Engineer: A glycine lying in a strand, next to a phenylalanine, marks our site on a YbjN domain-containing protein from Sphingopyxis.

The target sequence is: MGPITARAALALAPLALFPATPAHAELVNAANPETIKAIVESQGWPATIVAKDGDDPYIESNRAGLKFLVLFMNCDAGERCKTLQYYMGFSDAKDVTLDRLNQWNKEKRFARAYKDDAGDPVLEMDVDLDFQGIPRENVGETFNTWASLMDSFRAYVFEK

The starting 94-residue minibinder is: QRFDDLPPAGKEAALKRFMQDPANLARVRDYLRKLRREARGKQSPEERVAAAERLVELFNEYVRTRDAGARDVLARAIVEYITAVGVRGFSFID

This is the structural model for those sequences.
Amino acid sequence: MGPITARAALALAPLALFPATPAHAELVNAANPETIKAIVESQGWPATIVAKDGDDPYIESNRAGLKFLVLFMNCDAGERCKTLQYYMGFSDAKDVTLDRLNQWNKEKRFARAYKDDAGDPVLEMDVDLDFQGIPRENVGETFNTWASLMDSFRAYVFEK
Amino acid sequence: QRFDDLPPAGKEAALKRFMQDPANLARVRDYLRKLRREARGKQSPEERVAAAERLVELFNEYVRTRDAGARDVLARAIVEYITAVGVRGFSFID
């Protein structure tokens, strides 16, 4: 009872001085473009934020020569953005058919393909980061998925 | 009637009338910003050629590099460029 009870209380007191924070990964949302830029750079890819007062920001990047954008969307006057969209396309592949792009949308996950107003094939992947967002590691995985999809999309557009 | 179907003088007149409204000016500015931004996310034929040239440069650097760690980094970059460029007609596992 006596000394053991006092020793246990003192031992617990030091542990209480270093309370364990919940074992949660850092959550990332779309409100700070610099955070997203850092995650892109952690993949080994260059990243440049393009921002003008009042405009929605975006990031320019590339992987092994395939250029892409990270668009910030659902913003309040260019700030406090809630979602991301990854975007790429080809300006010299207007002959790809709508049937071919429909086949992409039937067979592939995560990213949609279409011909834009210029007739160019484009690929888009949306990531919902509303509220507190999602773990940093999950945001990193969306970029890994996107890289694989860009490689597949180039093959889909140019190879039969 | 579509704008594209108008003769040149008709196109000019339609444009002038459209641009008289400040709300339409804002819509045009927004669309042109979108168009310029999208162009920066699209690959051009020159950029695809440049990526193939970069692959050749990486191969040449790999051949002349002796450090094992540096060769590993170059090999990974070469594999990424092979995939992104879409190398066909050659296999590295025959």
């Amino acid at each position: 009872m006596g000394p053991i009870t006092a020793r246990a209380a003192l031992a617990l007191a030091p542990l209480a001085l270093f309370p364990a924070t919940p074992a949660h990964a850092e959550l990332v949302n779309a409100a700070n473009p610099e955070t997203i830029k850092a995650i892109v750079e952690s993949q080994g890819w260059p990243a440049t934020i393009v921002a003008k007062d009042g405009d929605d920001p975006y990031i320019e990047s590339n992987r092994a020569g395939l250029k892409f954008l990270v668009l910030f969307m659902n913003c309040d006057a260019g700030e406090r953005c809630k979602t991301l969209q990854y975007y790429m396309g080809f300006s010299d592949a207007k002959d790809v058919t709508l049937d071919r792009l429909n086949q992409w949308n039937k067979e592939k996950r995560f990213a949609r393909a279409y011909k834009d107003d210029a007739g160019d094939p484009v690929l888009e992947m949306d990531v919902d980061l509303d509220f507190q967002g999602i773990p940093r590691e999950n945001v990193g995985e969306t970029f890994n998925t996107w890289a694989s999809l860009m490689d597949s999309f180039r093959a889909y557009v140019f190879e039969k | 009637q579509r704008f594209d179907d108008l003769p040149p003088a008709g196109k000019e007149a339609a444009l002038k009338r459209f641009m008289q409204d400040p709300a339409n000016l804002a819509r045009v500015r927004d669309y042109l910003r979108k168009l310029r931004r999208e162009a920066r996310g699209k690959q051009s034929p020159e950029e695809r050629v440049a990526a193939a040239e970069r692959l050749v440069e990486l191969f040449n650097e790999y051949v002349r590099t002796r450090d094992a760690g540096a060769r590993d980094v170059l090999a990974r970059a070469i594999v990424e460029y092979i995939t992104a460029v879409g190398v066909r007609g050659f296999s590295f596992i025959d």

Analyst: Every structure and binding outcome we discuss is computed rather than measured.

Engineer: Do the binder substitutions Gln1Glu/Glu80Arg compromise recognition of the target?

Analyst: No, predicted recognition improves greatly. The starting binder has no reliable placement, while this candidate has one. Neither Glu1, at the binder's tip, nor Arg80, in its fourth helix, keeps contact with the target, so contacts do not explain the gain. This becomes the reference, the design we build on and compare against.

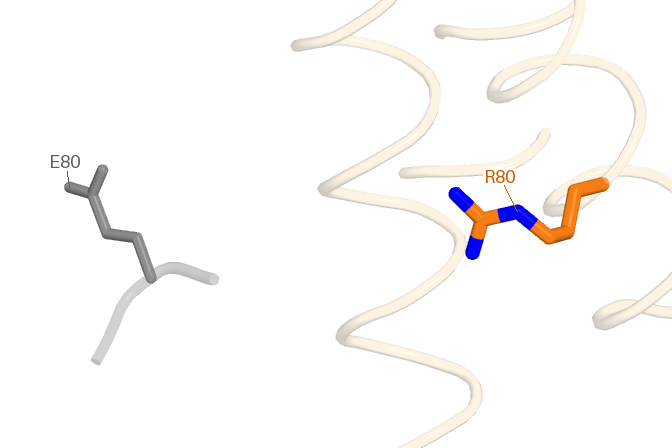
Glu80Arg, with the old binder laid onto the new pose, shows the old side chain gray and the new orange; target residues, blue in close-ups, are too distant to appear. In every panel, a dashed line is a polar contact in that particular model; some don't hold up in repeat predictions, and the text doesn't count them.

Engineer: Does Arg33Val/Gln43Met/Arg88Pro reduce affinity?

Analyst: Yes, predicted affinity falls sharply, and the placement becomes uncertain. In the reference, binder loop residue Gln43 rests against target Leu66, Lys67 and Phe90 and hydrogen-bonds to the backbone of Lys67 and Gly89. Methionine lacks that side-chain amide, a plausible cause, though the other substitutions also alter contacting residues.

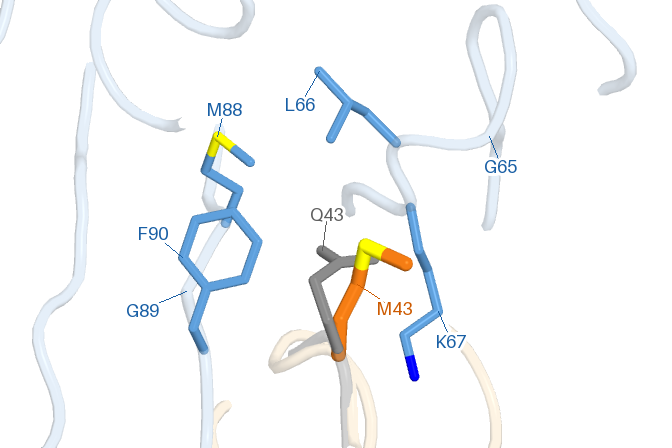
Gln43Met is shown with target Leu66, Lys67, Gly89 and Phe90.

Engineer: Is it true that Arg33Pro/Arg40Ile/Lys42Tyr leaves binding unaffected?

Analyst: No, predicted binding drops steeply, again without a dependable pose. The new side chains cannot form binder Arg40's salt bridge to target Glu60, or Lys42's to target Asp116 and Asp120. Proline may also distort the binder's second helix.

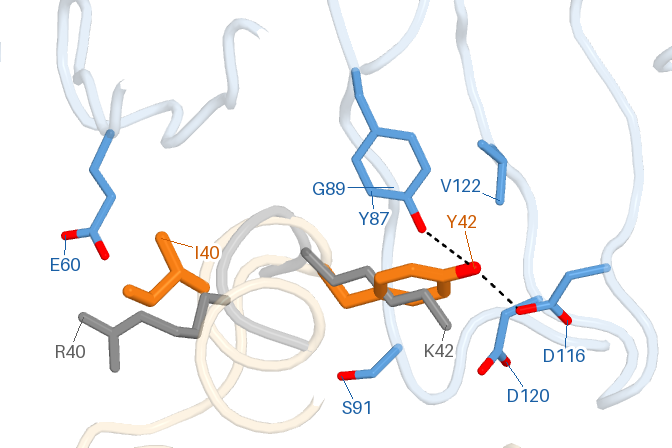
Lys42Tyr and Arg40Ile appear with target Glu60, Asp116 and Asp120.

Engineer: Would Arg37Pro/Glu38Ala/Arg48Lys compromise the binder's hold?

Analyst: Yes, the modelled hold is far weaker. Binder Pro37 and Ala38 still touch target Tyr58 and Tyr87 respectively, but proline may strain their helix. In the third helix, Lys48 keeps arginine's charge yet loses its contact with target Ser91 and its bridge to Asp120, perhaps for lack of reach.

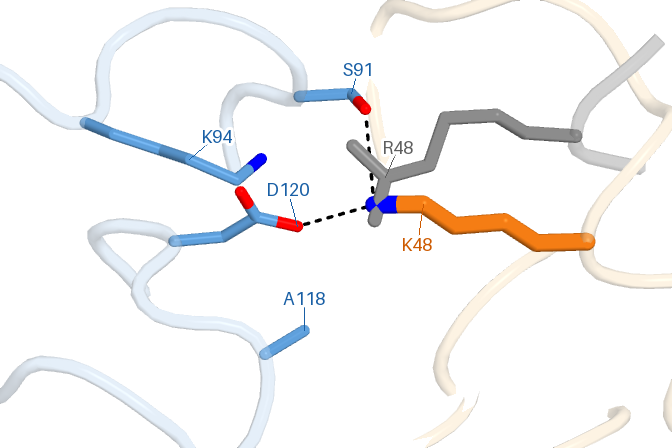
Arg48Lys is shown with target Ser91, Lys94 and Asp120.

Engineer: With Arg40Val/Val56Ala/Arg88Leu, does the binder become less sticky?

Analyst: No, it is predicted to be about equally sticky, so the reference stays. Binder Val40 touches target Glu60 without a salt bridge, but binder Arg36 picks one up, which may compensate. Binder position 88 also loses its backbone hydrogen bond to target Asp117.

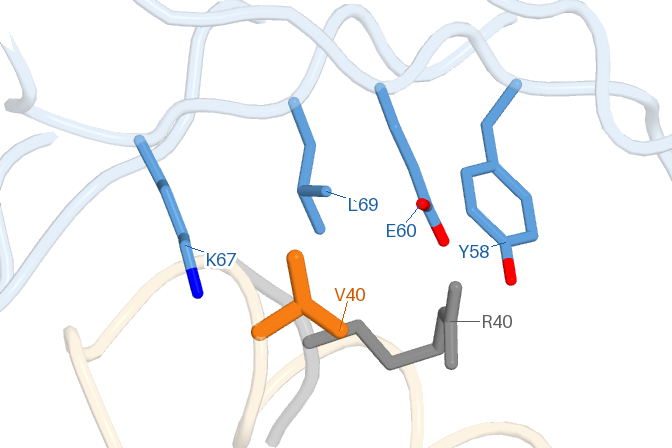
Arg40Val appears with target Tyr58, Glu60, Lys67 and Leu69.

Engineer: Is Arg33His/Pro45Gln better, worse or a tie?

Analyst: Worse, by prediction. Binder His33 keeps arginine's contact with target Asp55 and adds Asp53, while Gln45, like proline, only grazes target Ser91. Losing positive charge beside aspartates may hurt, but the contacts offer no clear explanation.

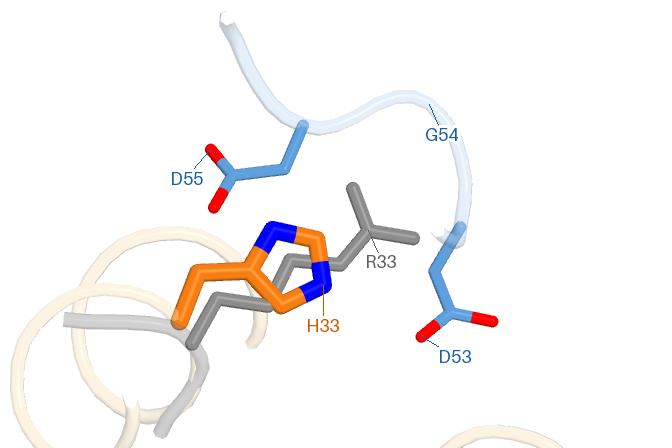
Arg33His is shown with target Asp53, Gly54 and Asp55.

Engineer: Does Tyr31His/Arg36Trp compromise recognition?

Analyst: No, predicted recognition is essentially unaffected, and neither substitution is kept. In the second helix, His31 loses tyrosine's hydrogen bond to target Asp117, while Trp36 lies against target Lys52, where arginine puts a like charge. Loss and relief may cancel.

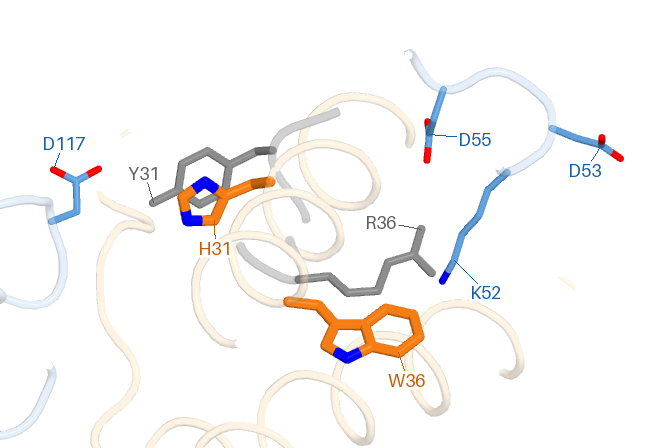
Arg36Trp and Tyr31His appear with target Lys52, Asp55 and Asp117.

Engineer: Does Arg36Leu/Ser91Asp reduce affinity?

Analyst: No, it raises predicted affinity and becomes the reference. Neither new residue steadily touches the target, but leucine removes the positive charge near target Lys52, plausibly easing repulsion. Binder Arg40 also trades packing against target Glu60 for a hydrogen bond to Tyr58. The share owed to binder Asp91 cannot be separated.

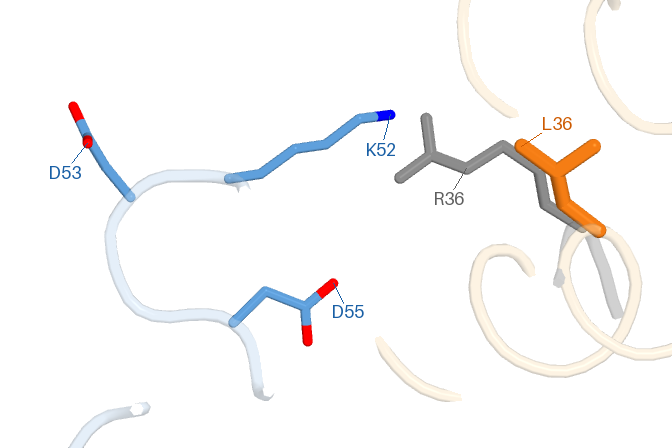
Arg36Leu is shown with target Lys52, Asp53 and Asp55.

Engineer: Is it true that Glu38Trp/Lys42Asn/Gln43Asp leaves binding unaffected?

Analyst: No, computed binding drops a long way, and the pose shifts. Binder Asn42 takes over most of Gln43's contacts, leaving Asp43 just brushing target Phe90 and Ser91. Lysine's bridges to target Asp116 and Asp120 vanish, and binder position 38 moves from target Tyr87 to Ala118. The site seems to draw in an amide even from a neighboring position.

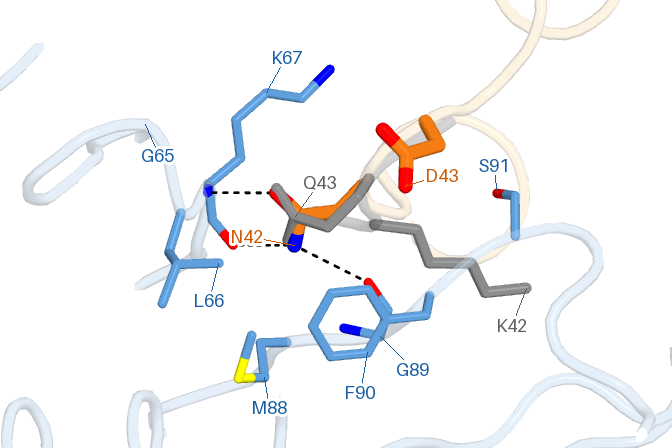
Lys42Asn and Gln43Asp appear with target Lys67, Gly89, Phe90 and Ser91.

Engineer: Would Tyr31Arg/Phe59His compromise the hold?

Analyst: Yes, the hold is expected to weaken. Despite its charge, binder Arg31 does not replace tyrosine's bond to target Asp117, and His59 makes no lasting target contact. Binder loop residues Val87 and Arg88 also let go of Asp117, so the damage may be indirect.

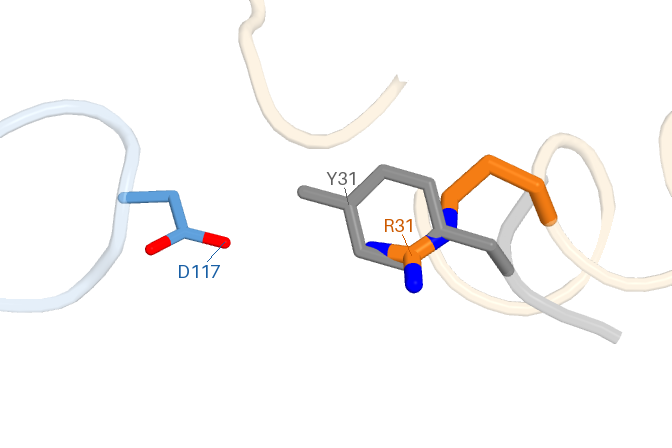
Tyr31Arg is shown with target Asp117.

Engineer: With Glu38His/Val87Lys, is the binder less sticky?

Analyst: Yes, much less in the prediction. Binder His38 still meets target Tyr87, but binder Lys87 loses valine's packing against target Asp117 and Ala118, and the neighboring Arg88 backbone bond goes too. A long, charged side chain may fit poorly there.

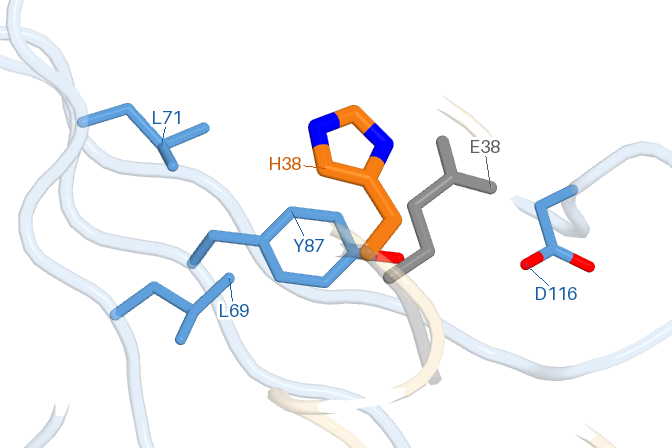
Glu38His appears with target Leu69, Leu71, Tyr87 and Asp116.

Engineer: How would you tag Val28Leu/Glu38Arg/Ser44Ala: better, worse or tie?

Analyst: A predicted tie, so the reference stands. Binder Arg38 removes a like charge near target Asp116 and bridges to Asp117. However, packing against target Tyr87 is lost, as are the binder loop's backbone bonds from Lys42 to target Lys67 and from Gln43 to the backbone of target Ser91, possibly offsetting the gain.

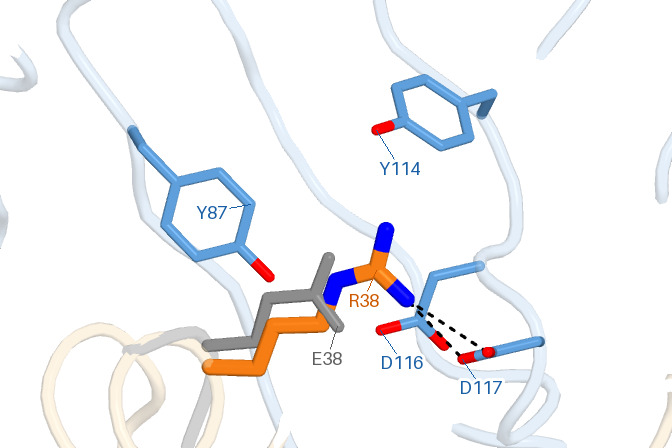
Glu38Arg is shown with target Tyr87, Asp116 and Asp117.

Engineer: Does Arg48Asn/Gly89His compromise recognition?

Analyst: Yes, predicted recognition suffers. The binder's short, neutral Asn48 loses the bridge to target Asp120 and scarcely reaches Ser91. Binder His89 leans on target Asp117, but binder Tyr31, Val87 and Arg88 lose their contacts with it. Either substitution could be responsible.

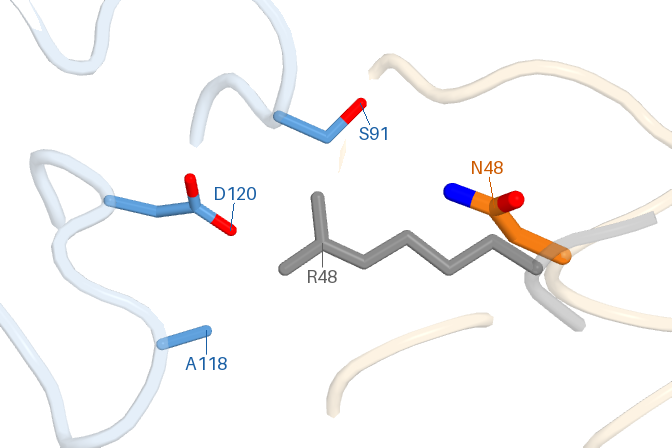
Arg48Asn appears with target Ser91, Ala118 and Asp120.

Engineer: Does Ala26Glu/Tyr31Phe reduce affinity?

Analyst: Yes, modelled affinity falls. Binder Phe31 lacks the hydroxyl that bonds to target Asp117, and Glu26 has no stable target partner. Binder Val87 and Arg88 again disengage from Asp117, which may matter more than the hydroxyl.

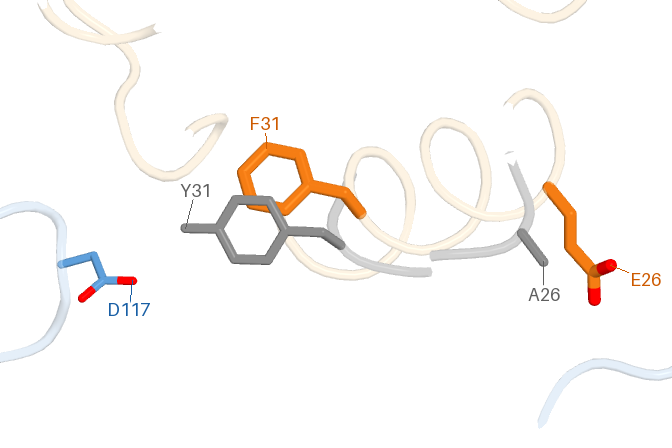
Tyr31Phe and Ala26Glu are shown with target Asp117.

Engineer: Is it true that Tyr31Ala/Pro45Ser/Glu47Ala leaves binding unaffected?

Analyst: No, predicted binding rises, and this candidate becomes the reference. Where proline only skims target Ser91, binder Ser45 hydrogen-bonds to target Lys67. Tyrosine's bond to target Asp117 disappears, but binder Lys34 forms a salt bridge there, perhaps given room by Ala31. Binder Ala47 has no steady target contact. No substitution can take sole credit.

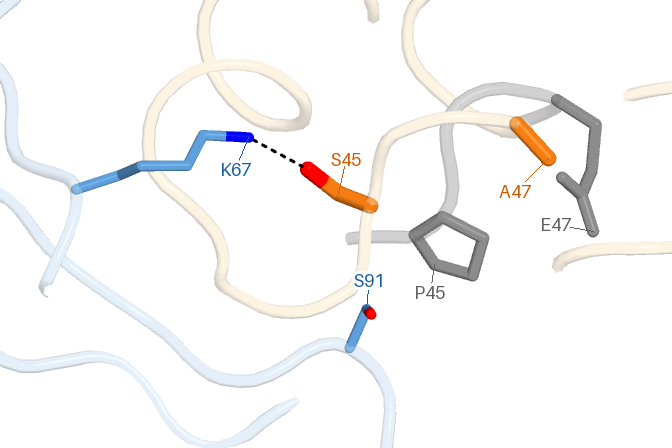
Pro45Ser and Glu47Ala appear with target Lys67 and Ser91.

Engineer: Would Arg33Lys/Lys42Gln/Arg88Asn compromise the hold?

Analyst: Yes, the predicted hold weakens greatly. Binder Lys33 keeps the bridge to target Asp55, but Gln42 offers a neutral hydrogen bond to target Asp120 in place of bridges to Asp116 and Asp120. That lost charge is a likely contributor, although binder Asn88 also drops the backbone bond to target Asp117.

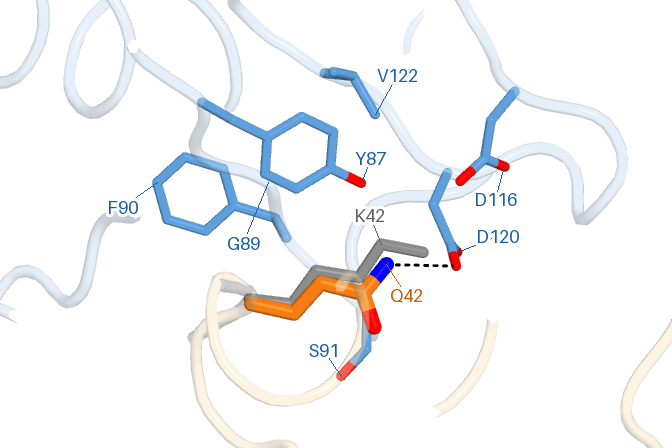
Lys42Gln is shown with target Gly89, Ser91, Asp116 and Asp120.

Engineer: With Lys42Phe/Val85Glu, does the binder become less sticky?

Analyst: Yes, it is predicted to be far less sticky. Binder Phe42 packs more widely, reaching target Tyr87, Phe90 and Val122, but cannot pair with the aspartates. Binder Glu85 loses valine's backbone bond to target Lys94. Extra packing apparently fails to cover those losses.

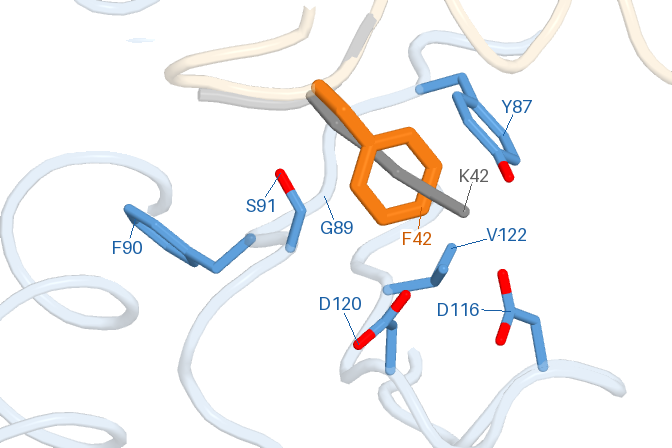
Lys42Phe appears with target Tyr87, Phe90, Asp116, Asp120 and Val122.

Engineer: Is Arg40Trp/Gln43Tyr better, worse or a tie?

Analyst: Far worse, as computed. Binder Trp40 spreads over target Glu60, Lys67 and Leu69 but gives up the Glu60 bridge and Tyr58 hydrogen bond. Binder Tyr43 keeps the backbone pairing yet loses glutamine's side-chain bonds to target Lys67 and Gly89. Aromatic bulk again seems a poor trade for polar partners.

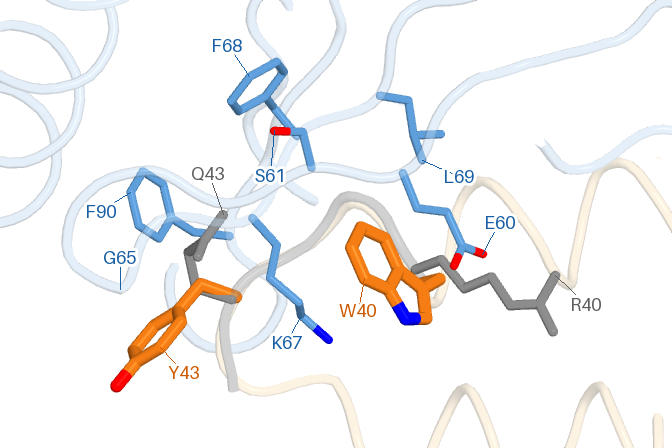
Gln43Tyr and Arg40Trp are shown with target Glu60, Lys67, Leu69 and Phe90.

Engineer: Which design comes out best overall?

Analyst: The one carrying Gln1Glu/Tyr31Ala/Arg36Leu/Pro45Ser/Glu47Ala/Glu80Arg/Ser91Asp, which is predicted to be far better than the start and has a confidently modelled interface.

Its sequence is: ERFDDLPPAGKEAALKRFMQDPANLARVRDALRKLLREARGKQSSEARVAAAERLVELFNEYVRTRDAGARDVLARAIVRYITAVGVRGFDFID

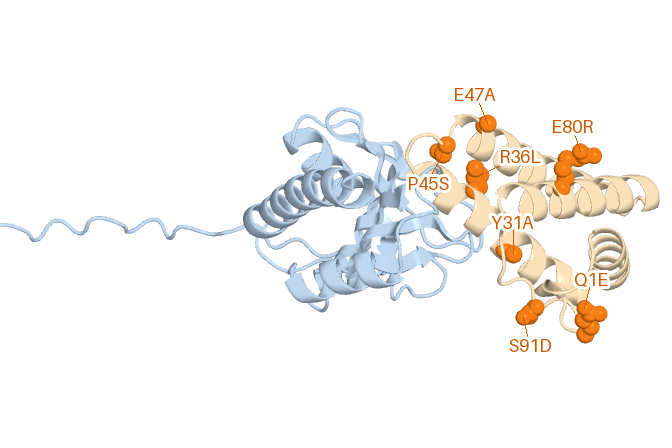
The final complex shows the target pale blue and the binder pale orange, with side chains that differ from the start as orange spheres.

Engineer: What does this target want from a binder?

Analyst: The predictions favor a binder whose Gly41 and Gln43 pair backbone to backbone with target Gly89, with Gln43 also pairing with Ser91 and its amide bonding to the target's backbone. They favor long, positive side chains facing the target's acids: Lys42 at Asp116 and Asp120, Arg48 at Asp120, Arg33 at Asp55, Lys34 at Asp117 and Arg40 at Glu60, though a nearby arginine may substitute for that last one. On the binder, a neutral residue at 36, a small one at 31 and serine at 45 accompany the gains.

They disfavor proline in the second helix, neutral or aromatic replacements for binder Lys42, replacing Gln43, and usually loosening the loop at binder positions 87 and 88. Because every candidate combines substitutions, each single-position preference remains an inference.